Tuning a nanobody against a TfoX N-terminal domain

The surface this nanobody covers is a largely nonpolar patch of helices and loops on the TfoX N-terminal domain-containing protein from Rubellimicrobium mesophilum. Leucines, prolines, alanines, glycines and a tryptophan make up most of it, with an aspartate and an arginine supplying the charges. Nothing here is measured: the structures and the outcomes are all computed predictions.

The target sequence: MDLAMRDRDLEQRLRADLTTRDGITETTMFGSLAFLLRGNLLACASHEGLLARLGRGNEGWALALPGVTTPMSGTRSMKGWVRLPPGLAADPALRARVLDAATAFVASLPPK

The starting nanobody: QVQLAESGGGLVQAGGSLRLSCAASGRTSSLIIMGWFRQAPGKERDFVAGIYVRTGSTYYADSVKGRFTITRDNYKNTLYLQMDSLKPEDTAVYYCKGFYLPPNSPEVDSVWGQGTLVTVSS

Predicted complex (target, then binder):
């Protein structure tokens, strides 16, 4: 029962933020709700917060905030990604700024 | 812009209590994180306690857990630090810090208050 591992409020907030953007699709990946922009992974929501793909070299301003971290995939750091803890991910202005930055980076990638 | 003004510092005996205040003014709706830091003589400015403004979630340095409580009055835009069971090693200048979203920048910015001195005598 991994329903307690999802953050349904964050999922709804991400949908509201992203559904108006052209090319957005959703999928579920390993207990996370994930959003893709034209086939490329953009952002994920889970009980651990918001993961967003800002691109290597673009994440510094977000990492300067207390509690924002580089997420891990096993033992590998996911450089270019940030994780906002739930307390920060709930802030609509910060979330929008992070998602705008992620959208700009991912839109520069070839579609899949 | 956001401005911060601390108050409530003073001299207190070990084991005593003190409450600090940090009044925020200006574009306070842009605040996302507020916190307290302290600087003892000859030391760097160290984190004490913080609060995520939107959710009210709090976090503390290990050295103050169970003794200090951070709260925020959203209506008054005032951050508080209740300090109980004070020790001489808590002696420091205490600073309020705010992180905020400027209106015309993609980046987050921050601001410090002027500091308020807390002296804990043995």
């Amino acid at each position: 029962m991994d329903l307690a591992m999802r953050d349904r409020d964050l999922e709804q907030r991400l949908r509201a933020d992203l559904t108006t953007r052209d090319g957005i699709t959703e999928t579920t990946m390993f207990g996370s709700l994930a959003f893709l922009l034209r086939g490329n992974l953009l952002a994920c929501a889970s009980h651990e917060g918001l993961l967003a793909r800002l691109g290597r070299g673009n994440e510094g301003w977000a990492l300067a905030l207390p509690g924002v971290t580089t997420p891990m995939s096993g033992t590998r750091s996911m450089k270019g990604w940030v994780r906002l803890p739930p307390g920060l991910a709930a802030d609509p202005a910060l979330r929008a700024r992070v998602l705008d930055a992620a959208t700009a980076f991912v839109a520069s990638l070839p579609p899949k | 812009q956001v401005q911060l003004a601390e108050s409530g510092g003073g001299l207190v005996q070990a084991g005593g209590s003190l409450r600090l205040s940090c009044a925020a003014s200006g574009r306070t709706s842009s605040l996302i994180i507020m916190g307290w830091f302290r600087q003892a003589p000859g030391k760097e400015r160290d984190f004490v306690a913080g609060i995520y403004v939107r959710t009210g979630s709090t976090y503390y340095a290990d050295s103050v857990k169970g003794r200090f409580t951070i709260t925020r009055d959203n209506y008054k835009n005032t951050l508080y630090l209740q300090m109980d069971s004070l020790k001489p090693e808590d002696t420091a200048v205490y600073y309020c810090k705010g992180f905020y979203l400027p209106p015309n920048s993609p980046e987050v910015d921050s601001v410090w208050g002027q500091g308020t001195l807390v002296t804990v005598s043995s």

Residues are numbered sequentially along each chain, not by an antibody scheme. All three of the nanobody's binding loops take part at the start. In CDR1, I32 lies against target L65 and L94, and I33 against target L65 and L88. In CDR2, Y52 covers target P85, G87 and L88, R54 meets target D91 and P92, and T55 rests on target G87.

In CDR3, F99 touches target L65 and P66, L101 touches target A93 and R97, and V108 sits against target W61 and L65. The backbone of this loop hydrogen bonds to target R97 at P102, S105 and E107. Each mutant is built on the best design so far, the baseline, and compared with it.

With L101->I introduced, the predicted affinity of the nanobody for the target falls sharply. The CDR3 leucine lies against target A93 and R97, while the mutant cannot be placed reliably on the target. Isoleucine is just as greasy but branches closer to the backbone, which suggests that shape matters here as well as hydrophobicity.

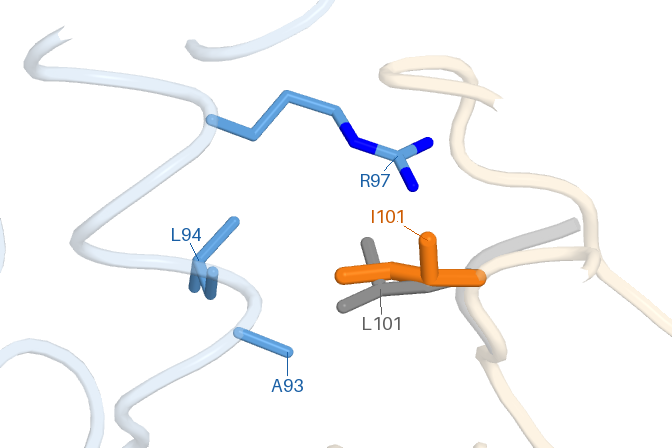
L101->I laid onto the earlier design's pose, with the old side chain in gray, the new one in orange, and target A93, L94 and R97 in blue. These views use one predicted model apiece and draw its polar contacts as dashes; the description keeps to bonds found in a majority of the models.

What S110->D does to predicted binding, relative to the baseline, is reduce it. This CDR3 serine has no consistent contact with the target, yet with aspartate the arrangement of the complex becomes uncertain. The added charge might disturb the loop, but the contacts do not explain the loss.

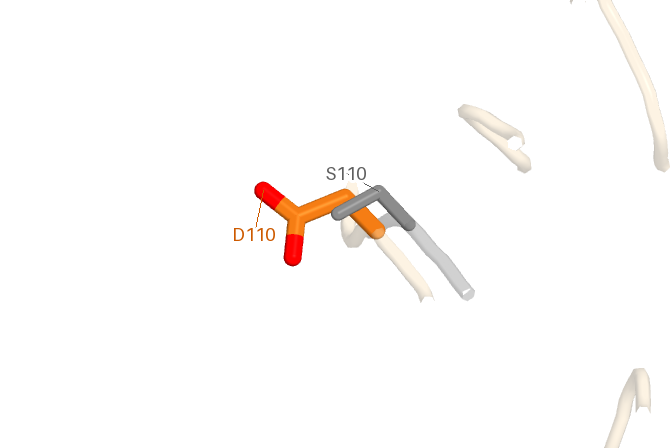
S110->D, with no target residue close enough to be drawn.

The mutant carrying P106->Q and E107->Y shows much poorer predicted binding. In the baseline's CDR3, P106 grazes target W61 and R97, while E107 leans on that tryptophan and bonds to the arginine through its backbone. The mutant has no dependable placement. Losing proline's rigidity or adding a bulky ring could each upset the loop, and the two effects cannot be separated.

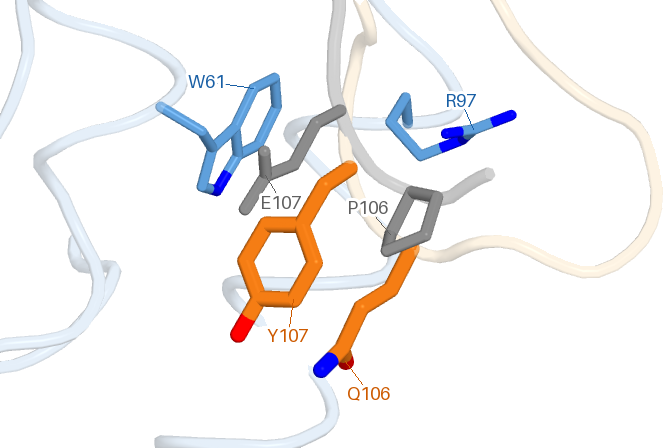
P106->Q and E107->Y, with target W61 and R97.

As a variant of the baseline, T55->V with S57->T is predicted to be a stronger binder. Both sit in CDR2. Valine keeps the contact that threonine makes with target G87, offering a methyl group in place of a hydroxyl, and position 57 goes from no lasting contact to a light touch on the same glycine. A little more nonpolar surface may suit the backbone that glycine leaves exposed, though neither mutation can take the credit alone.

Both are carried forward. In this new baseline, the nanobody's Y52 also hydrogen bonds to the backbone of target P66, its I33 reaches that same proline, and its L101 reaches target L94.

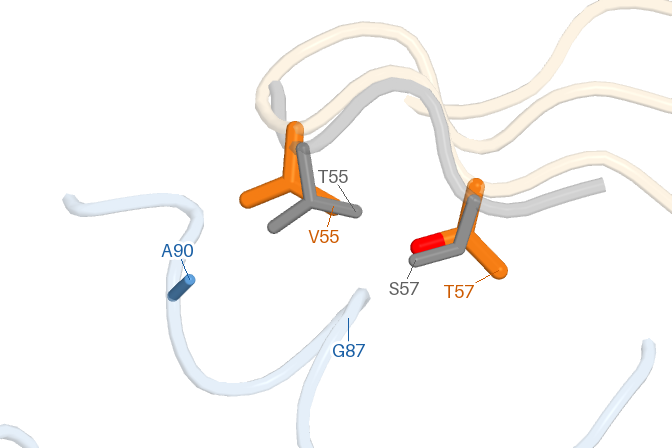
T55->V and S57->T, with target G87 and A90.

The short version for L101->Q: much worse predicted binding. Leucine nestles against target A93, L94 and R97, and with glutamine no trustworthy complex emerges. The likely problem is that a polar amide gives up favorable interactions with water and gets little back from alanine, leucine and the hydrocarbon stem of an arginine.

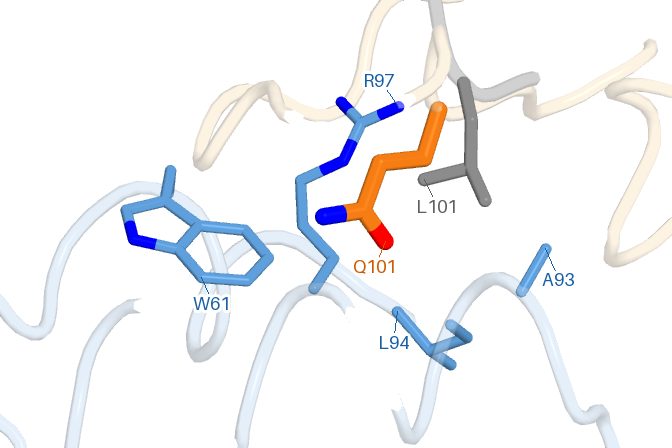
L101->Q laid onto the earlier design's pose, with target W61, A93, L94 and R97.

With Y52->L and P106->Y introduced, modelled affinity drops steeply. The CDR2 tyrosine spreads over target P85, G87 and L88 and bonds to the backbone of target P66, whereas the CDR3 proline only brushes target W61 and R97. Where the mutant would sit is unclear. Leucine has neither a flat ring nor a hydroxyl, a plausible cause, although the proline replacement may contribute.

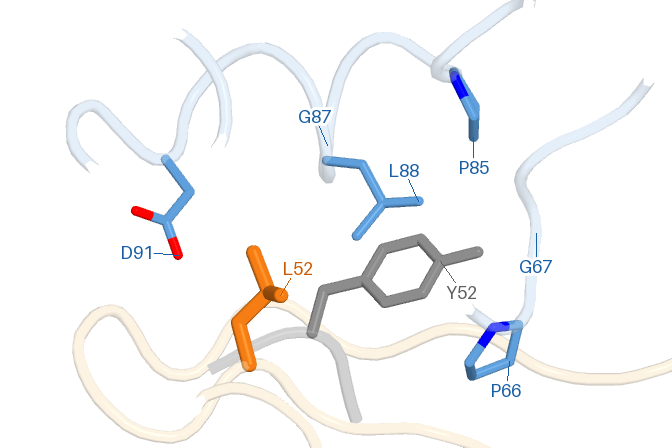
Y52->L, with target P66, G67, P85, G87, L88 and D91.

What the pair Y52->N and P106->R does to computed binding is reduce it greatly. The same baseline contacts are at stake, and again the nanobody finds no settled position. Asparagine can form hydrogen bonds, but it is probably too short and polar to replace tyrosine across target P85 and L88. The new arginine may also bring unwelcome positive charge near target R97.

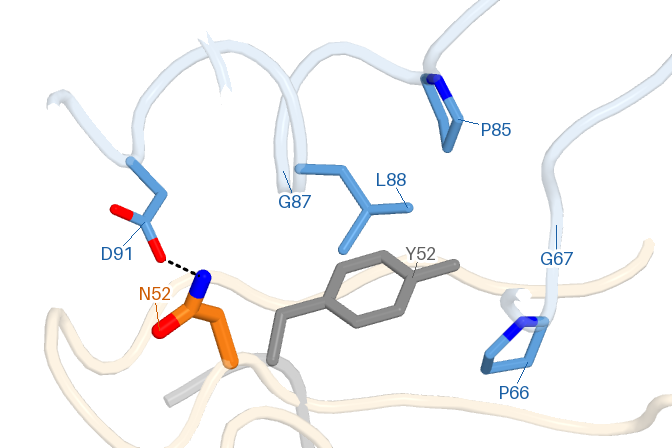
Y52->N, with target P66, G67, P85, G87, L88 and D91.

The mutant combining S29->D and S110->D shows poorer predicted binding. Neither position, in CDR1 and CDR3 respectively, holds a contact with the target before or after. Elsewhere, the backbone hydrogen bond from nanobody E107 to target R97 disappears, hinting at an indirect effect on CDR3. The earlier loss with S110->D alone makes that mutation the likelier culprit.

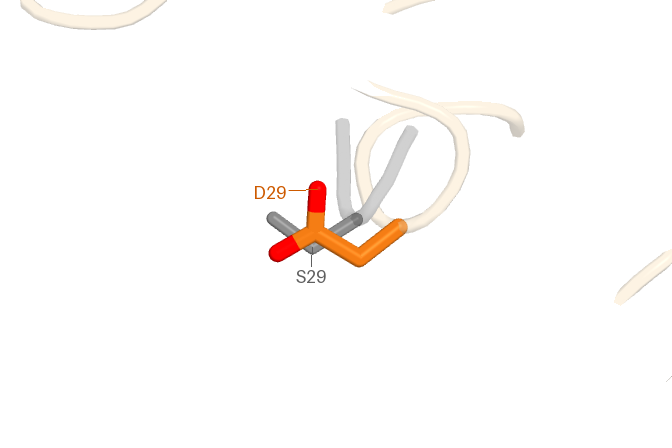
S29->D, with no target residue near enough to be drawn.

As a variant of the baseline, V108->I is expected to be a weaker binder. Both side chains touch target W61 and L65, but with isoleucine the neighboring CDR3 residue, E107, loses its backbone bond to target R97. The extra carbon may nudge the loop out of position, so that even a conservative swap has a cost next door.

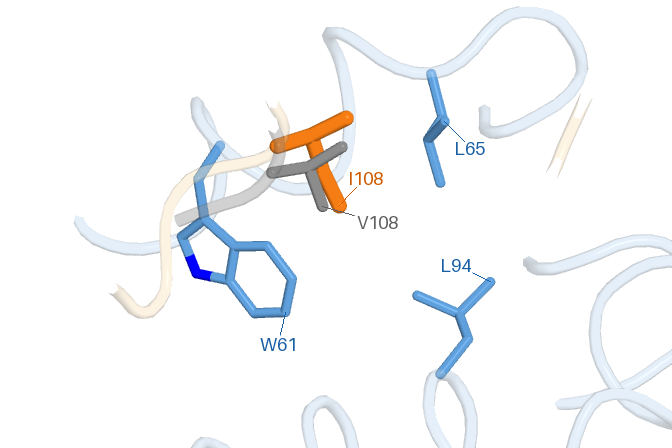
V108->I, with target W61, L65 and L94.

The short version for L31->F with I33->V: about the same predicted binding. In CDR1, position 31 gives up a faint contact with target D91, and the smaller valine at 33 keeps target P66 but no longer reaches target L65 or L88. Those contacts seem dispensable, unless one mutation offsets the other. Neither is carried forward.

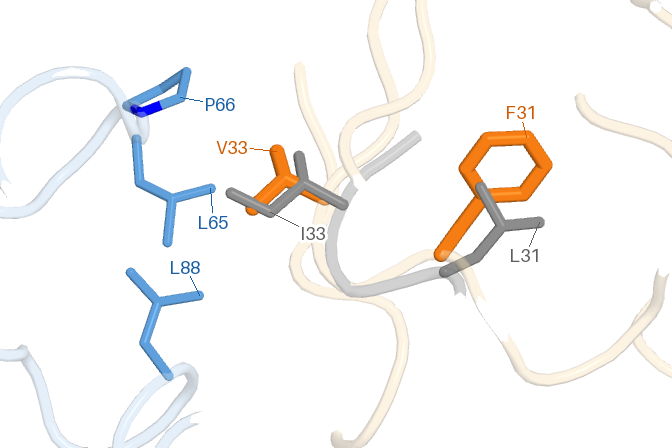
I33->V and L31->F, with target L65, P66 and L88.

With Y52->F introduced, predicted affinity falls. The ring still covers target P85, G87 and L88, but the hydrogen bond to the backbone of target P66 is gone. Phenylalanine is simply tyrosine without the hydroxyl, so this is fairly clean evidence that the bond contributes.

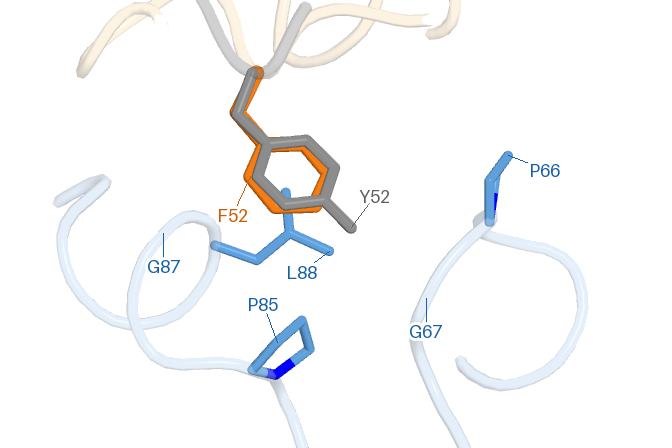
Y52->F, with target P66, G67, P85, G87 and L88.

What I32->T and E107->Q together do to modelled binding is weaken it severely. In the baseline, the CDR1 isoleucine contacts target L65 and L94, and the glutamate's backbone bonds to target R97. The mutant's placement is too uncertain to read contacts from. Glutamine retains the same backbone groups, so a smaller, polar threonine beside two leucines is the more obvious suspect, but the pairing leaves that unproven.

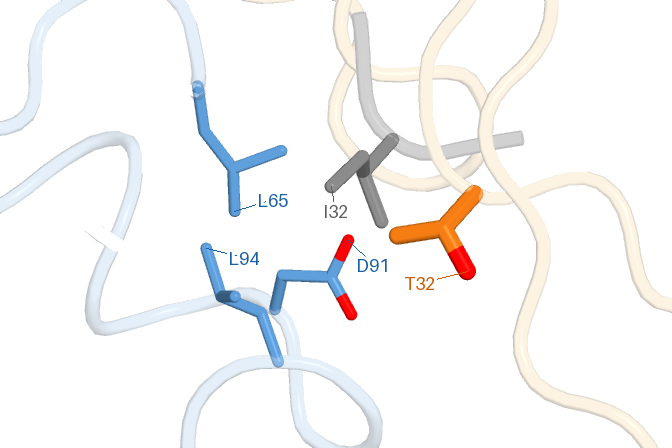
I32->T, with target L65, D91 and L94.

The Y52->V mutant shows far poorer binding in the prediction, and no reliable complex forms. Valine lacks the hydroxyl that bonds to target P66 and is probably too small to span target P85, G87 and L88. Set beside the milder loss with phenylalanine, this suggests that the ring matters in its own right.

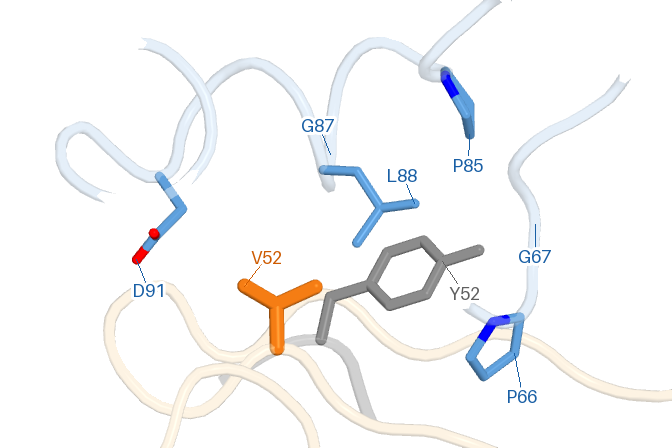
Y52->V, with target P66, G67, P85, G87, L88 and D91.

As a variant of the baseline, Y52->L with P106->F is predicted to be a much weaker binder. Tyrosine's ring contacts and hydrogen bond, along with proline's light touch on target W61 and R97, give way to an ill-defined complex. Losing the tyrosine could be enough to explain this. Nanobody P106 changes only alongside other mutations, so its own importance stays open.

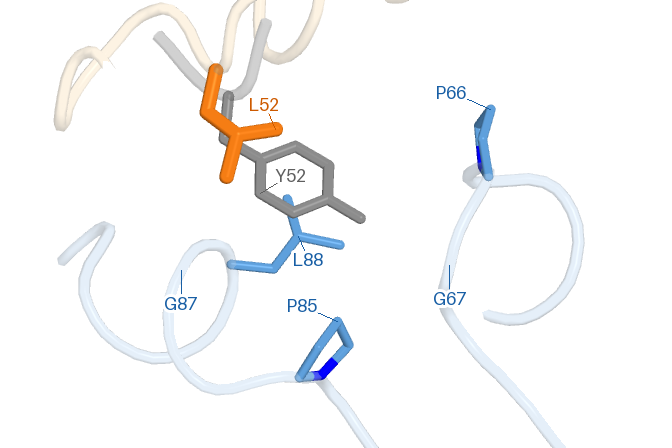
Y52->L, with target P66, G67, P85, G87 and L88.

The short version for E107->G: much better predicted binding. This CDR3 position bonds to target R97 through its backbone both before and after, so the contacts do not account for the gain. Glutamate might look like a natural partner for arginine, but it makes no salt bridge in the baseline. Glycine can adopt backbone angles that other residues find costly, and may let the loop settle with less strain. The mutation joins the baseline.

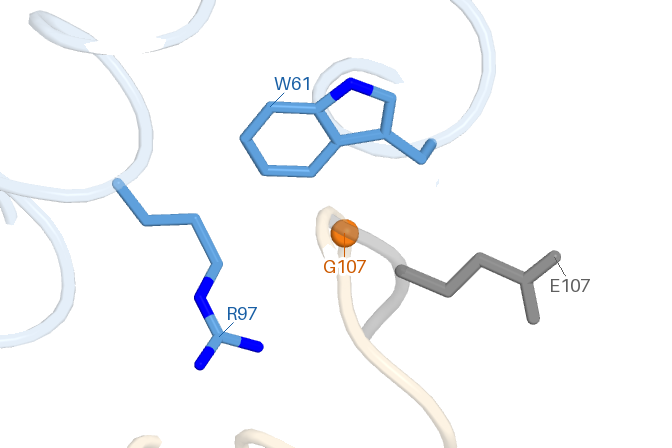
E107->G, with target W61 and R97.

With Y52->F and F99->S introduced, computed affinity falls a long way. Position 52 again keeps its ring contacts and loses the bond to target P66. In CDR3, phenylalanine lies against target L65 and P66, while serine makes no stable contact. The drop is larger than for Y52->F alone, which points to a role for the ring at 99, although the two mutants start from different baselines.

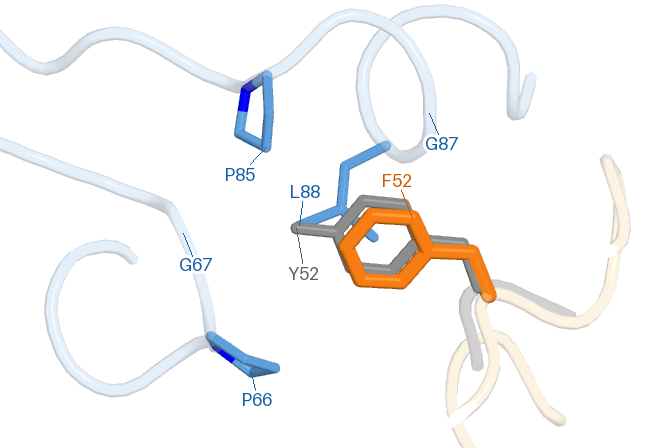
Y52->F, with target P66, G67, P85, G87 and L88.

What L101->F does to predicted binding is reduce it. Phenylalanine touches target A93, L94 and R97 just as leucine does, but contacts shift elsewhere. Nanobody R54 gains a salt bridge with target D91 while leaving target P92, and nanobody V55 picks up target A90. Meanwhile, nanobody I32 loses target L94, and nanobody Y52 loses its bond to target P66. The larger ring may shift the whole binder, with the new contacts failing to repay the lost ones.

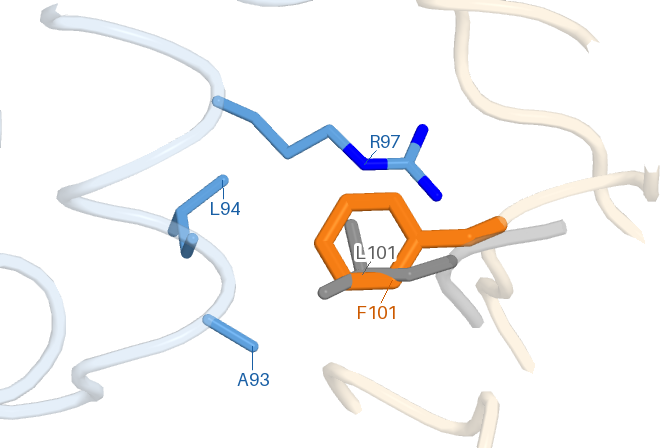
L101->F, with target A93, L94 and R97.

The best design overall carries T55->V, S57->T and E107->G. It is predicted to bind far better than the starting nanobody, with a confidently modelled interface that also has nanobody Y59 resting against target P66.

Its sequence: QVQLAESGGGLVQAGGSLRLSCAASGRTSSLIIMGWFRQAPGKERDFVAGIYVRVGTTYYADSVKGRFTITRDNYKNTLYLQMDSLKPEDTAVYYCKGFYLPPNSPGVDSVWGQGTLVTVSS

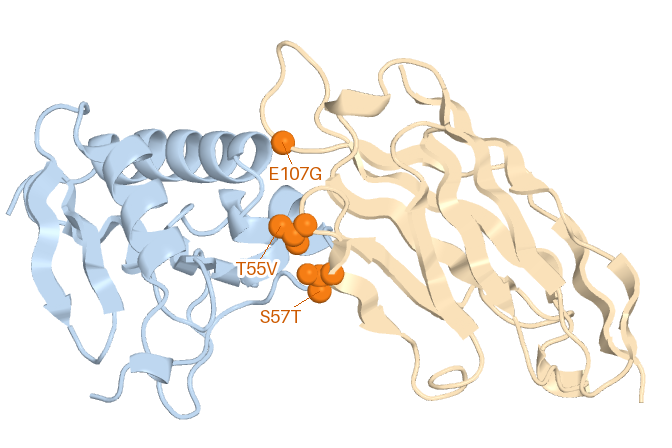
The final complex, with the target in pale blue, the nanobody in pale orange, and the side chains that differ from the start as orange spheres.

What the predictions favor against this target is closely fitted nonpolar contact, secured by hydrogen bonds that involve backbone groups. Binder position 52 wants tyrosine, with its ring over target P85, G87 and L88 and its hydroxyl reaching target P66. Position 101 wants leucine against target A93, L94 and R97, in preference to a differently branched, polar or larger residue. Around target L65, valine is favored over isoleucine at 108, and the binder's I32 and F99 look worth keeping, though the evidence for those two comes from paired mutations.

The predictions also favor a CDR3 backbone that holds target R97, with glycine at 107, and the combination of valine at 55 and threonine at 57 beside target G87. They argue against trading the main hydrophobic side chains for small or polar ones, adding bulk at 101 or 108, and placing aspartate at 110, even though that position makes no lasting contact with the target.